# Mutations in a minibinder against a Vibrionaceae DUF3299 domain-containing protein

Target, the DUF3299 domain-containing protein: MDPFVRFSSMQKYDLYNIMNYIEDKNNPELKTNYEIAIQRFSDSNIDILKLIEQRLEIAKQRNSAQNSINKSLIGKTGRLPGYIVPLEMDGMLVTQFLLVPTAGACVHTPPPPANQIVLVTPKEGIELISLYTPVWIEGELSAGNSKSDVQLSDGIAEVDTAYTMLATSVELYN

Starting minibinder, 65 residues: MSKKDEMFFIFIDYKNGKVKLDEVLDELVELYEEVLGEPPLSEEQLVEDLAKWIFNHWIFLFEIK

Computed backbone of the complex, before any changes:
């Protein structure tokens, strides 16, 4: 459970001031608000810096696990089946996409871990028939961490990826 | 084609509605046991476990030429 969700409006304001100073410790205008915020948390028996450190360590561990790659596949040419999540278009042609293991990504299922997604740039734009038709991609698999914004029906989701490929072919799976 | 590839594509055909589960159940059970080392306890466990397996092992379907 994220303890910050249950903070009062004043505690959230104080947390915001603390995080701003941590991000820019050379800014004396932020230091006074930081010190006030720390004192108010302390007055409520909350060691806010300890909670922040614990949250950052959890995020670091999660990011490391999502970015763990199978190095034996890197630099190899091969093919991989999956589903397309379009990122960039030129007219009706997809010019960059994510390859993911299941159809309907970010609609009815959570996104896969970053090490189960490939960021694909096809050599030629491809006509997308359906997000529910799987494809084979072919090319050299490379390591590369990236963040991509995926458009949903009511917002944008950021998806982390750990693999990339310049695909020499993209074929429909039948 | 590896047994993992066969399992993935048969399950995908089921999820896409190209086949019904009962049409592919025996083959999926055999592939599940060969890949995962033990038989599934139920049809529900089979489907849940295959979905989880895909999310954790999908990159291993990369077929090196």
């Amino acid at each position: 459970m994220d303890p910050f969700v249950r903070f009062s409006s004043m505690q959230k304001y104080d947390l915001y001031n603390i995080m701003n100073y941590i991000e820019d410790k050379n800014n004396p205008e932020l230091k006074t608000n930081y010190e006030i915020a720390i004192q108010r948390f302390s007055d409520s028996n909350i060691d806010i810096l300890k909670l922040i450190e614990q949250r950052l360590e959890i995020a670091k561990q999660r990011n490391s696990a999502q970015n763990s790659i199978n190095k034996s596949l890197i630099g190899k040419t091969g093919r991989l089946p999956g589903y397309i999540v379009p990122l960039e278009m030129d007219g009706m042609l997809v010019t960059q996409f994510l390859l993911v293991p299941t159809a309907g990504a970010c609609v009815h299922t959570p996104p896969p871990p970053a090490n189960q997604i490939v960021l694909v740039t096809p050599k030629e734009g491809i006509e997308l028939i359906s997000l529910y038709t799987p494809v084979w991609i072919e090319g050299e698999l490379s390591a590369g961490n990236s963040k991509s914004d995926v458009q949903l029906s009511d917002g944008i989701a950021e998806v982390d990826t750990a693999y990339t490929m310049l695909a020499t072919s993209v074929e429909l799976y039948n | 084609m590896s047994k993992k590839d066969e399992m993935f594509f048969i399950f995908i055909d089921y999820k896409n509605g190209k086949v019904k589960l009962d049409e592919v159940l025996d083959e999926l059970v055999e592939l599940y046991e060969e890949v995962l080392g033990e038989p599934p306890l139920s049809e529900e466990q089979l489907v849940e476990d295959l979905a989880k397996w895909i999310f954790n092992h999908w990159i291993f379907l990369f077929e090196i030429k």

The starting binder lies across the target strand running from Lys76 to Tyr83 and the neighboring loops around target Pro101 and Gln116. Binder helix 1 meets target Pro81, Tyr83 and Trp136, helix 3 sets Trp58 among largely nonpolar target residues, and the C-terminal tail pairs with the strand through backbone hydrogen bonds. Below, target residues are identified as such, and all others belong to the binder.

All structures and effects described here come from computation, and none from experiment. Each candidate is built from, and compared with, the working design, meaning the best design up to that point.

## Phe55→Leu and Trp58→Pro

The predicted effect of Phe55→Leu with Trp58→Pro is unfavorable. In helix 3, Phe55 rests on target Pro112, while Trp58 sits among target Leu80, Leu99, Val100 and Val118 and hydrogen-bonds to the backbone of target Pro81. The candidate cannot be placed reliably on the target. Proline removes the large ring and tends to distort helices, making it the likelier cause, although the pair does not separate the two effects. Neither mutation is kept.

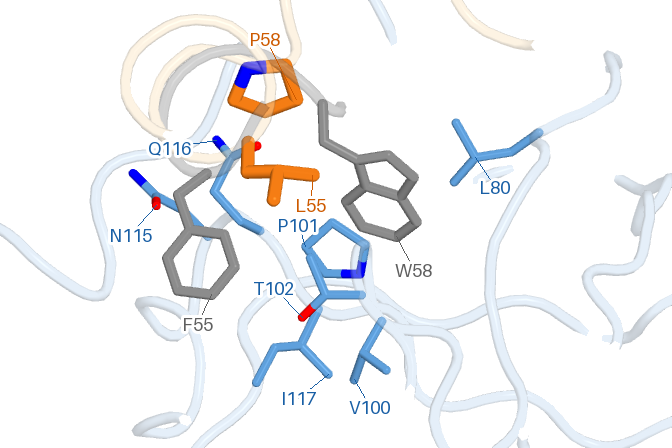
Phe55→Leu and Trp58→Pro near target Leu80, Val100, Pro101 and Gln116, with old side chains in gray, new ones in orange and target residues in blue. In every panel, a dashed line is a polar contact in that particular model; only those that persist from model to model count as bonds in the text.

## Phe9→Tyr and Ile54→Ser

Combining Phe9→Tyr with Ile54→Ser seems to hurt predicted binding. Phe9, in helix 1, lies against target Pro81, Trp136 and Tyr173, whereas Ile54, in helix 3, only grazes the target. No dependable complex emerges for the candidate. Both mutations add polarity, which could disturb the aromatic contact or the binder's own packing. The starting design is retained.

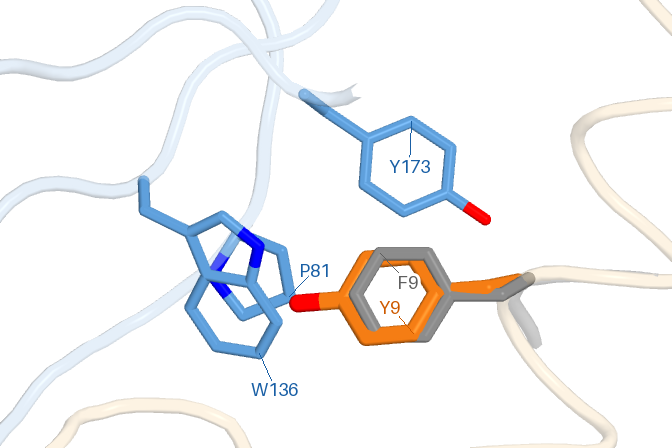
Phe9→Tyr beside target Pro81, Trp136 and Tyr173.

## Ile59→Leu

What Ile59→Leu does is reduce predicted binding. Ile59, in helix 3, contacts target Gln116 and Tyr163, and its backbone hydrogen-bonds to that glutamine. With leucine, the binding mode becomes uncertain. The two side chains are equally large and both nonpolar, so the site may depend on isoleucine's particular branching. Ile59 stays.

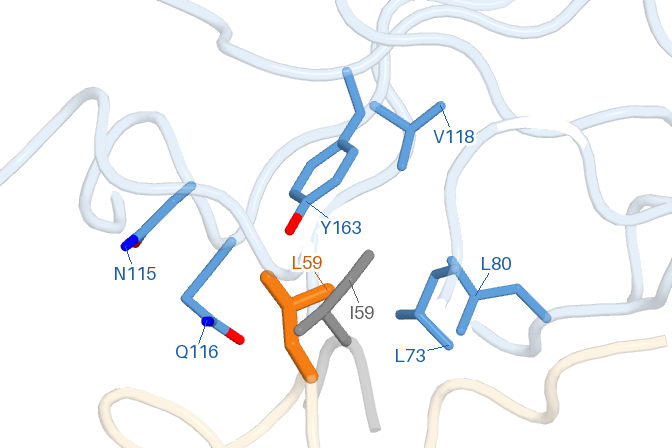
Ile59→Leu among target Leu73, Leu80, Gln116 and Tyr163.

## Lys65→Gly

Introduced into this binder, Lys65→Gly is a setback for predicted binding. The terminal lysine forms a salt bridge with target Glu138 and a backbone hydrogen bond with target Thr77. The candidate has no well-defined placement, possibly because glycine both removes the charge and loosens the tail. The mutation is dropped.

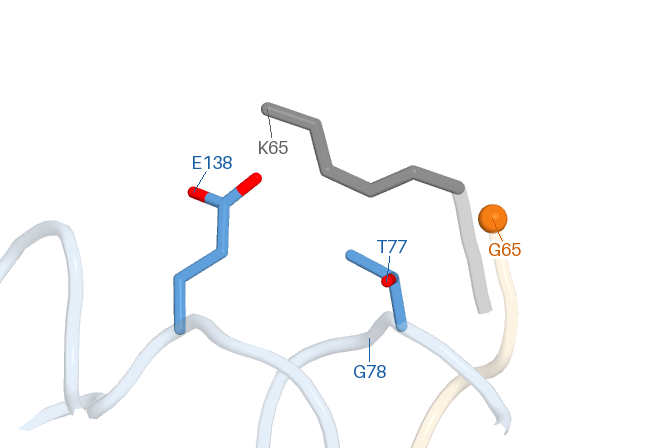
Lys65→Gly beside target Thr77, Gly78 and Glu138.

## Glu44→Lys

The modelled interaction of the Glu44→Lys variant gains considerable strength over the working design. Glu44, in helix 3, has no consistent partner, whereas Lys44 lies against target Glu23. Reversing the charge plausibly turns repulsion from that acidic residue into attraction. Leu36 and Glu38 also gain contacts with Arg62 and Arg55 in a target helix, while Phe60 leaves target Asn70. This candidate becomes the working design.

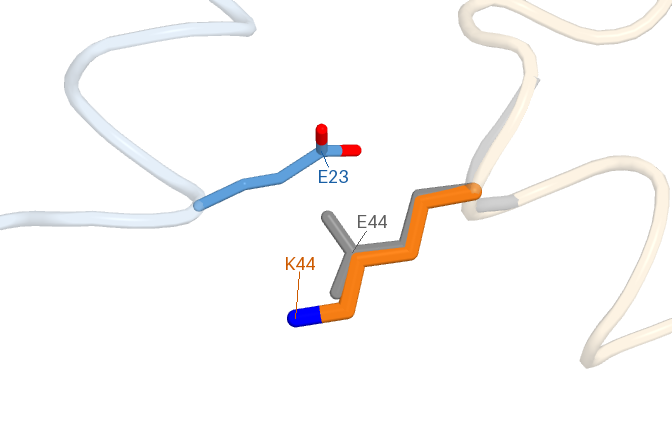
Glu44→Lys beside target Glu23.

## Asn56→Leu

Against this target, Asn56→Leu is predicted to be strongly unfavorable. Asn56, in helix 3, hydrogen-bonds to the backbone of target Asn63, touches target Ala65 and bonds through its own backbone to target Gln116. The candidate yields no trustworthy pose. Leucine is similar in size but lacks the amide, suggesting that the side-chain hydrogen bond matters. Asn56 is retained.

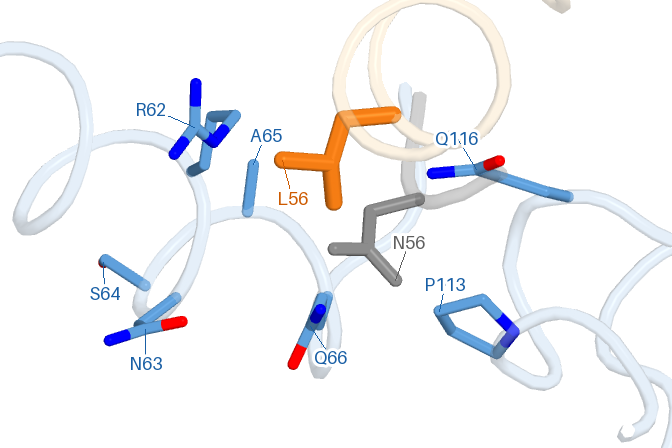
Asn56→Leu near target Asn63, Ala65 and Gln116.

## Ile54→Val and Asn56→Ser

Together, Ile54→Val and Asn56→Ser seem to hurt predicted binding badly. Val54 loses a marginal contact with target Pro101. Ser56 makes neither of the asparagine's hydrogen bonds and merely brushes target Gln66 and Gln116. Met1 and Asp5 leave target Trp136 and Phe8 leaves target Pro81, although Phe55 and Glu63 gain contacts. Serine may be too short to replace the amide, but a contribution from valine cannot be excluded. Both are discarded.

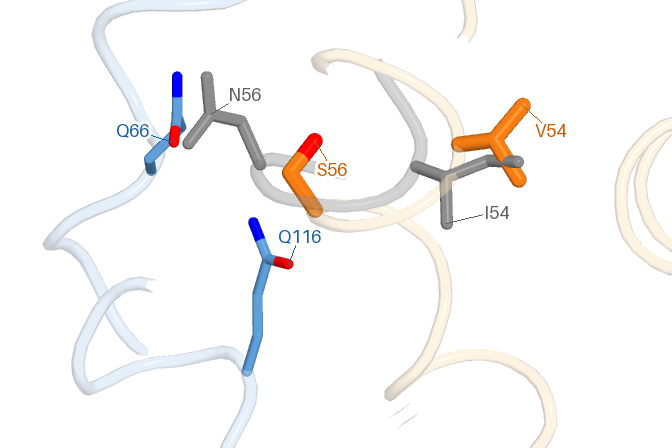
Ile54→Val and Asn56→Ser with target Gln66 and Gln116.

## Ile59→Glu

In essence, Ile59→Glu sharply reduces predicted binding. Isoleucine fits against target Gln116 and Tyr163, while the glutamate variant cannot be positioned with confidence. Burying a charge here is probably costly, and the leucine result suggests that shape counts as well as nonpolar character. The working design is unchanged.

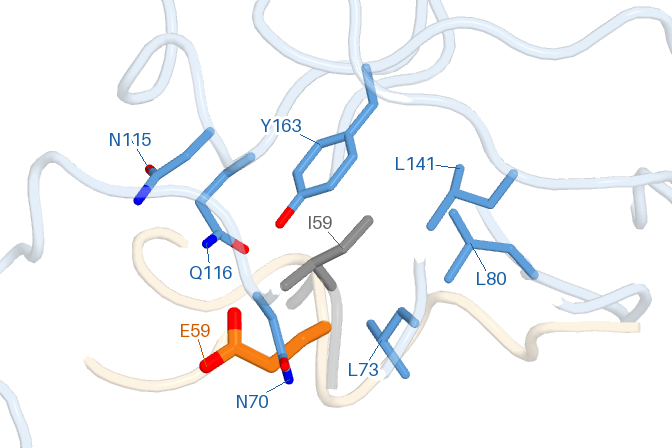
Ile59→Glu among target Leu73, Leu80, Gln116, Leu141 and Tyr163.

## Asp49→His

In this binder, Asp49→His is a setback for computed binding. Asp49, in helix 3, makes a backbone hydrogen bond to target Asn63. His49 also bonds to that residue and adds contact with target Ala59. However, Asn56 loses target Ala65, Phe55 loses target Pro111 and Met1 loses target Trp136, while Phe60 regains target Asn70. The bulkier ring may shift how the binder sits. Asp49 is kept.

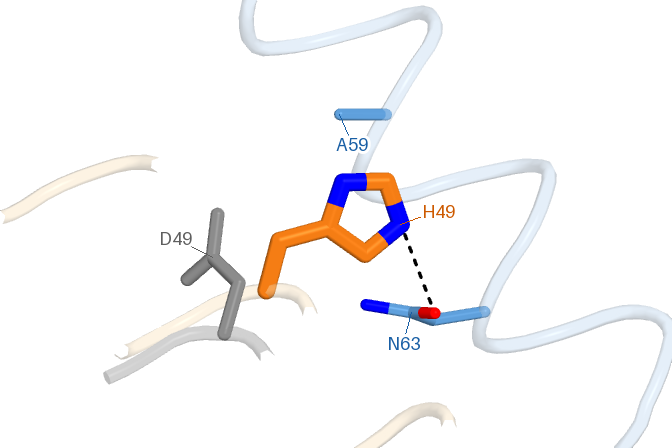
Asp49→His beside target Ala59 and Asn63.

## Lys52→Asn and Trp53→Gln

With Lys52→Asn and Trp53→Gln, the predicted interaction loses a great deal of strength against the working design. Both original helix 3 residues only skim target Asn63, yet the candidate has no reliable binding mode. Such light contacts do not explain the result, though Trp53 might support the binder's own fold. Neither mutation is carried forward.

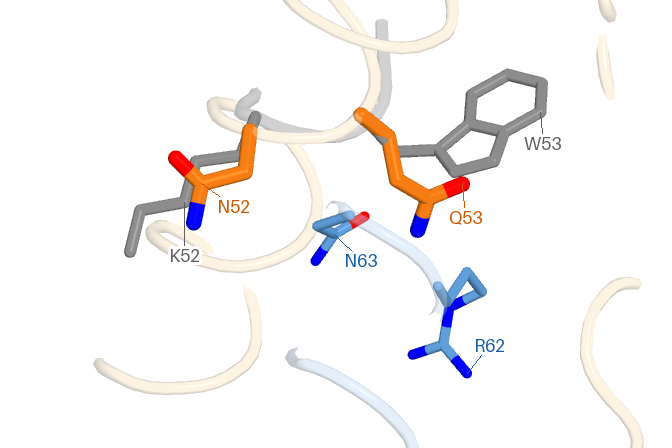
Lys52→Asn and Trp53→Gln near target Arg62 and Asn63.

## Met1→His

The computed effect of Met1→His is unfavorable. The N-terminal methionine lies on target Trp136, whereas histidine finds no lasting contact. The backbone hydrogen bond from Asp49 to target Asn63 also disappears. A flexible, nonpolar chain may settle on the tryptophan more readily than a polar ring does. Met1 remains.

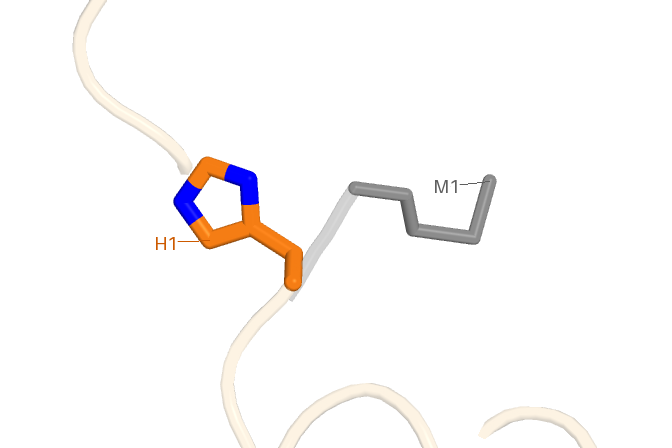
Met1→His, with no target residue near enough to be drawn.

## Trp58→Tyr

The Trp58→Tyr mutation seems to hurt modelled binding. Tyrosine preserves the hydrogen bonds to target Pro81 and Gln116 and much of the packing, and it adds target Gly82. It no longer reaches target Ile117 or Val118, which suggests that the smaller ring fills the pocket less completely. Trp58 is retained.

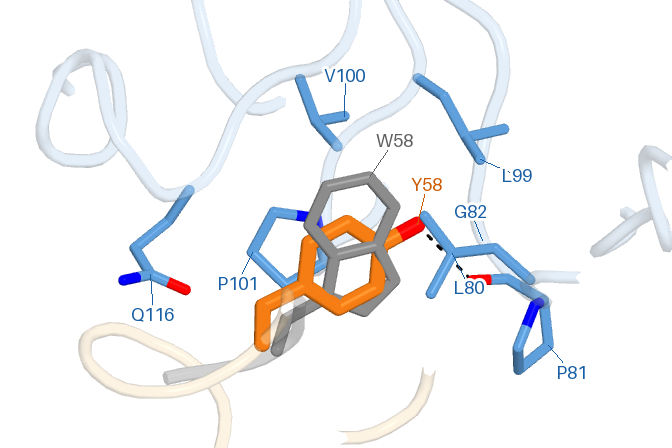
Trp58→Tyr among target Leu80, Pro81, Leu99, Val100, Pro101 and Gln116.

## Asp5→Ser and Phe8→Tyr

What Asp5→Ser and Phe8→Tyr do together is greatly boost predicted binding. In helix 1, Ser5 touches target Trp136 as the aspartate does, but without a charge. Tyr8 keeps the ring contact with target Pro81 and also reaches target Pro101, hydrogen-bonding to its backbone. Elsewhere, Ile59 gains target Leu73 and Glu63 forms a salt bridge with target Arg79. The new hydroxyl is an attractive explanation, but neither mutation is tested alone. Both join Lys44 in the working design.

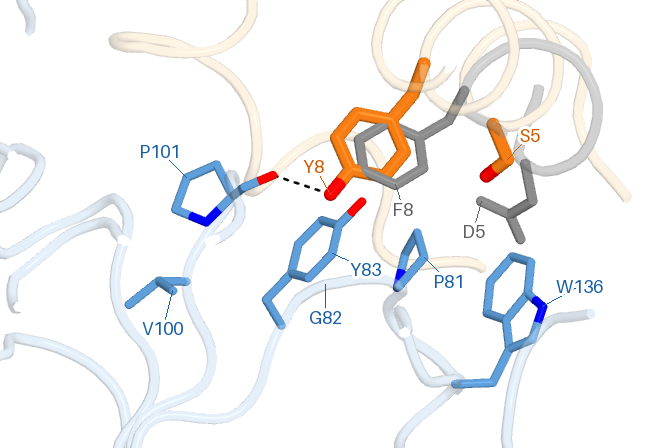
Asp5→Ser and Phe8→Tyr near target Pro81, Pro101 and Trp136.

## Asp22→Phe

Introduced into this binder, Asp22→Phe is neutral for predicted binding. Neither side chain at this helix 2 position engages the target consistently, which probably accounts for the indifference. A new contact between Pro39 and target Phe4 brings no evident benefit, and the mutation is not adopted.

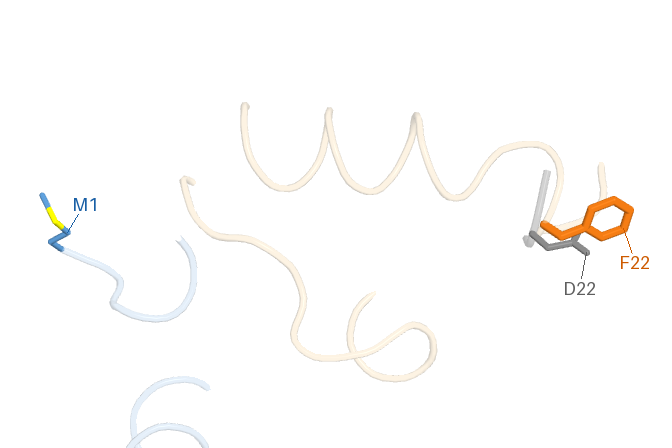
Asp22→Phe with target Met1.

## Phe62→Leu

The modelled interaction of the Phe62→Leu variant keeps about the strength of the working design. In the tail, leucine holds on to target Gly78, Arg79, Leu80 and Leu141 but gives up the phenylalanine's contacts with target Leu73, Lys76 and Thr77. Neighbors may compensate, since Ile59 gains target Leu141 and Phe60 gains target Asn70 and Leu73. Phe62 stays.

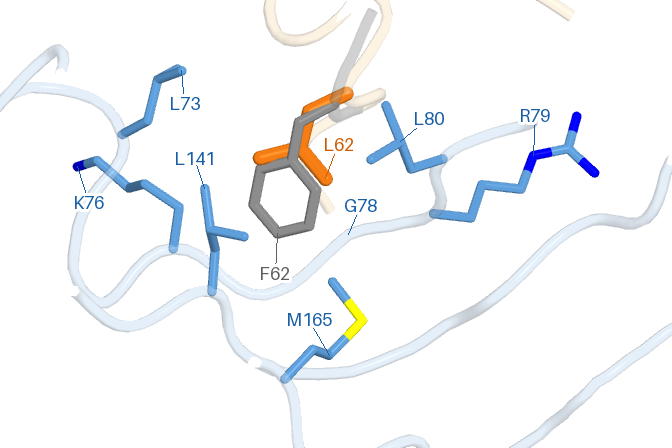
Phe62→Leu among target Leu73, Gly78, Arg79, Leu80 and Leu141.

## Lys52→Glu and Phe60→Glu

Lys52→Glu with Phe60→Glu has essentially no predicted effect. Position 52 contacts target Asn63 with either charge, and position 60 trades a glancing contact with target Asn70 for a hydrogen bond to target Gln66. His57 also gains target Gln66, while Leu41 loses target Leu56. Both helix 3 positions may be exposed enough to accept glutamate, although opposing effects could cancel. The pair is not kept.

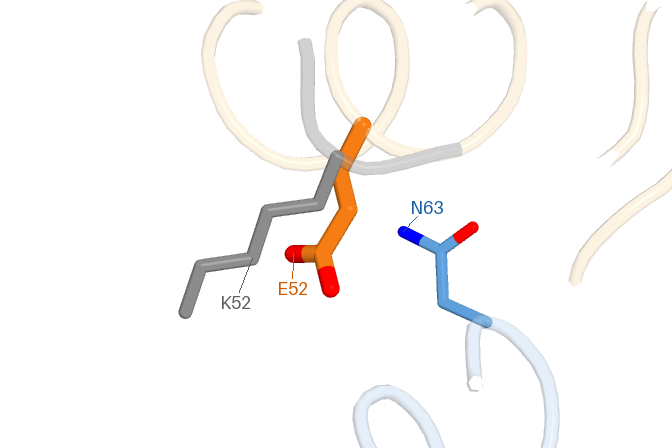
Lys52→Glu beside target Asn63.

## Phe55→Leu

On its own, Phe55→Leu seems to do next to nothing to predicted binding. Phe55 rests on target Pro112 and Pro113, whereas leucine only grazes target Pro113 and Gln116, and other contacts are both gained and lost. The ring thus appears dispensable. This points toward Trp58→Pro as the problem in the earlier pair, although the surrounding sequence now differs. The working design keeps Phe55.

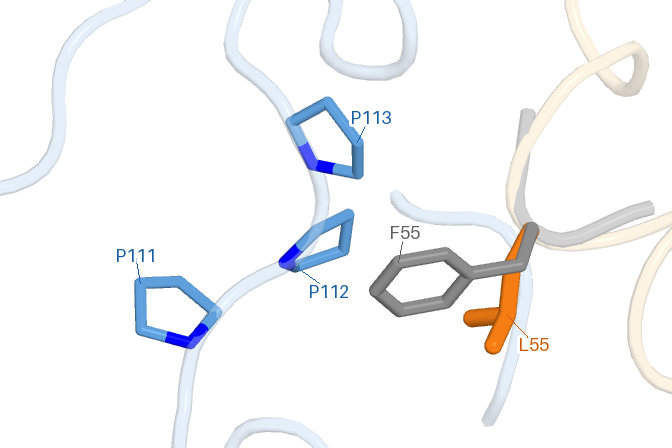
Phe55→Leu beside target Pro111, Pro112 and Pro113.

## Leu36→Tyr and His57→Tyr

The net result of Leu36→Tyr and His57→Tyr is reduced predicted binding. In helix 2, Tyr36 keeps the leucine's contact with target Arg62 and adds hydrogen bonds to target Arg62 and Asn63. In helix 3, Tyr57 exchanges the histidine's bond to the target Arg62 backbone for bonds to target Ser64 and Gln116. Asp49 loses its backbone bond to target Asn63. The contacts do not clearly explain the decline, though two larger rings may crowd this region. Neither mutation is adopted.

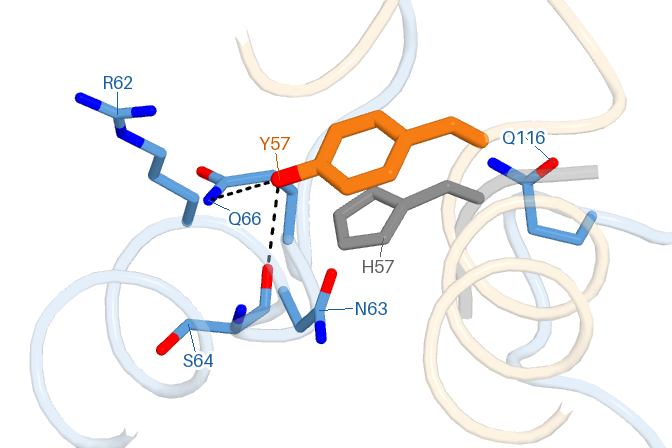
His57→Tyr near target Arg62, Asn63, Ser64, Gln66 and Gln116.

## The resulting design and the target's preferences

The best design of the series carries Asp5→Ser, Phe8→Tyr and Glu44→Lys. It is predicted to bind far better than the starting design, and its interface is modelled with confidence.

Its sequence is: MSKKSEMYFIFIDYKNGKVKLDEVLDELVELYEEVLGEPPLSEKQLVEDLAKWIFNHWIFLFEIK

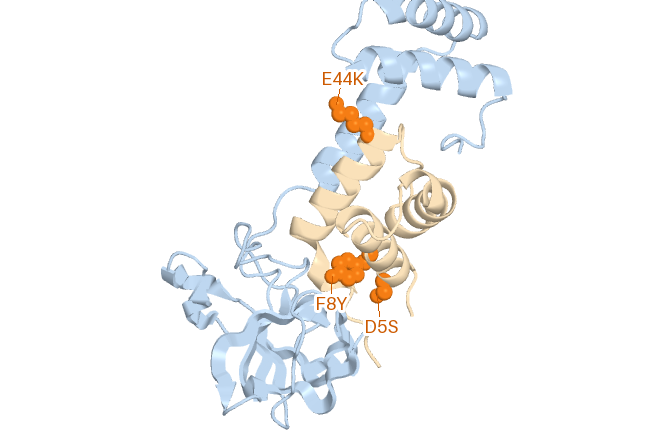
The whole final complex, with the target in pale blue, the binder in pale orange and the side chains of Ser5, Tyr8 and Lys44 as orange spheres.

At the center of the interface, the predictions favor tryptophan at 58 to fill the nonpolar pocket, isoleucine at 59 against target Gln116 and Tyr163, and asparagine at 56 to bond to the backbone of target Asn63. At the edges, they favor lysine at 44 and 65, facing target Glu23 and Glu138, and aspartate over histidine at 49. Near target Pro81, Pro101 and Trp136, they favor Met1 and the combination of Ser5 and Tyr8, with Phe9 packed alongside.

There is latitude for leucine at 55 or 62, phenylalanine at 22, and glutamates at 52 and 60 together. The predictions argue against shrinking Trp58, reshaping or charging Ile59, removing the Asn56 amide and ending the tail in glycine. They also disfavor Tyr9 with Ser54, Asn52 with Gln53, and Tyr36 with Tyr57, a pair showing that extra hydrogen bonds need not raise predicted affinity.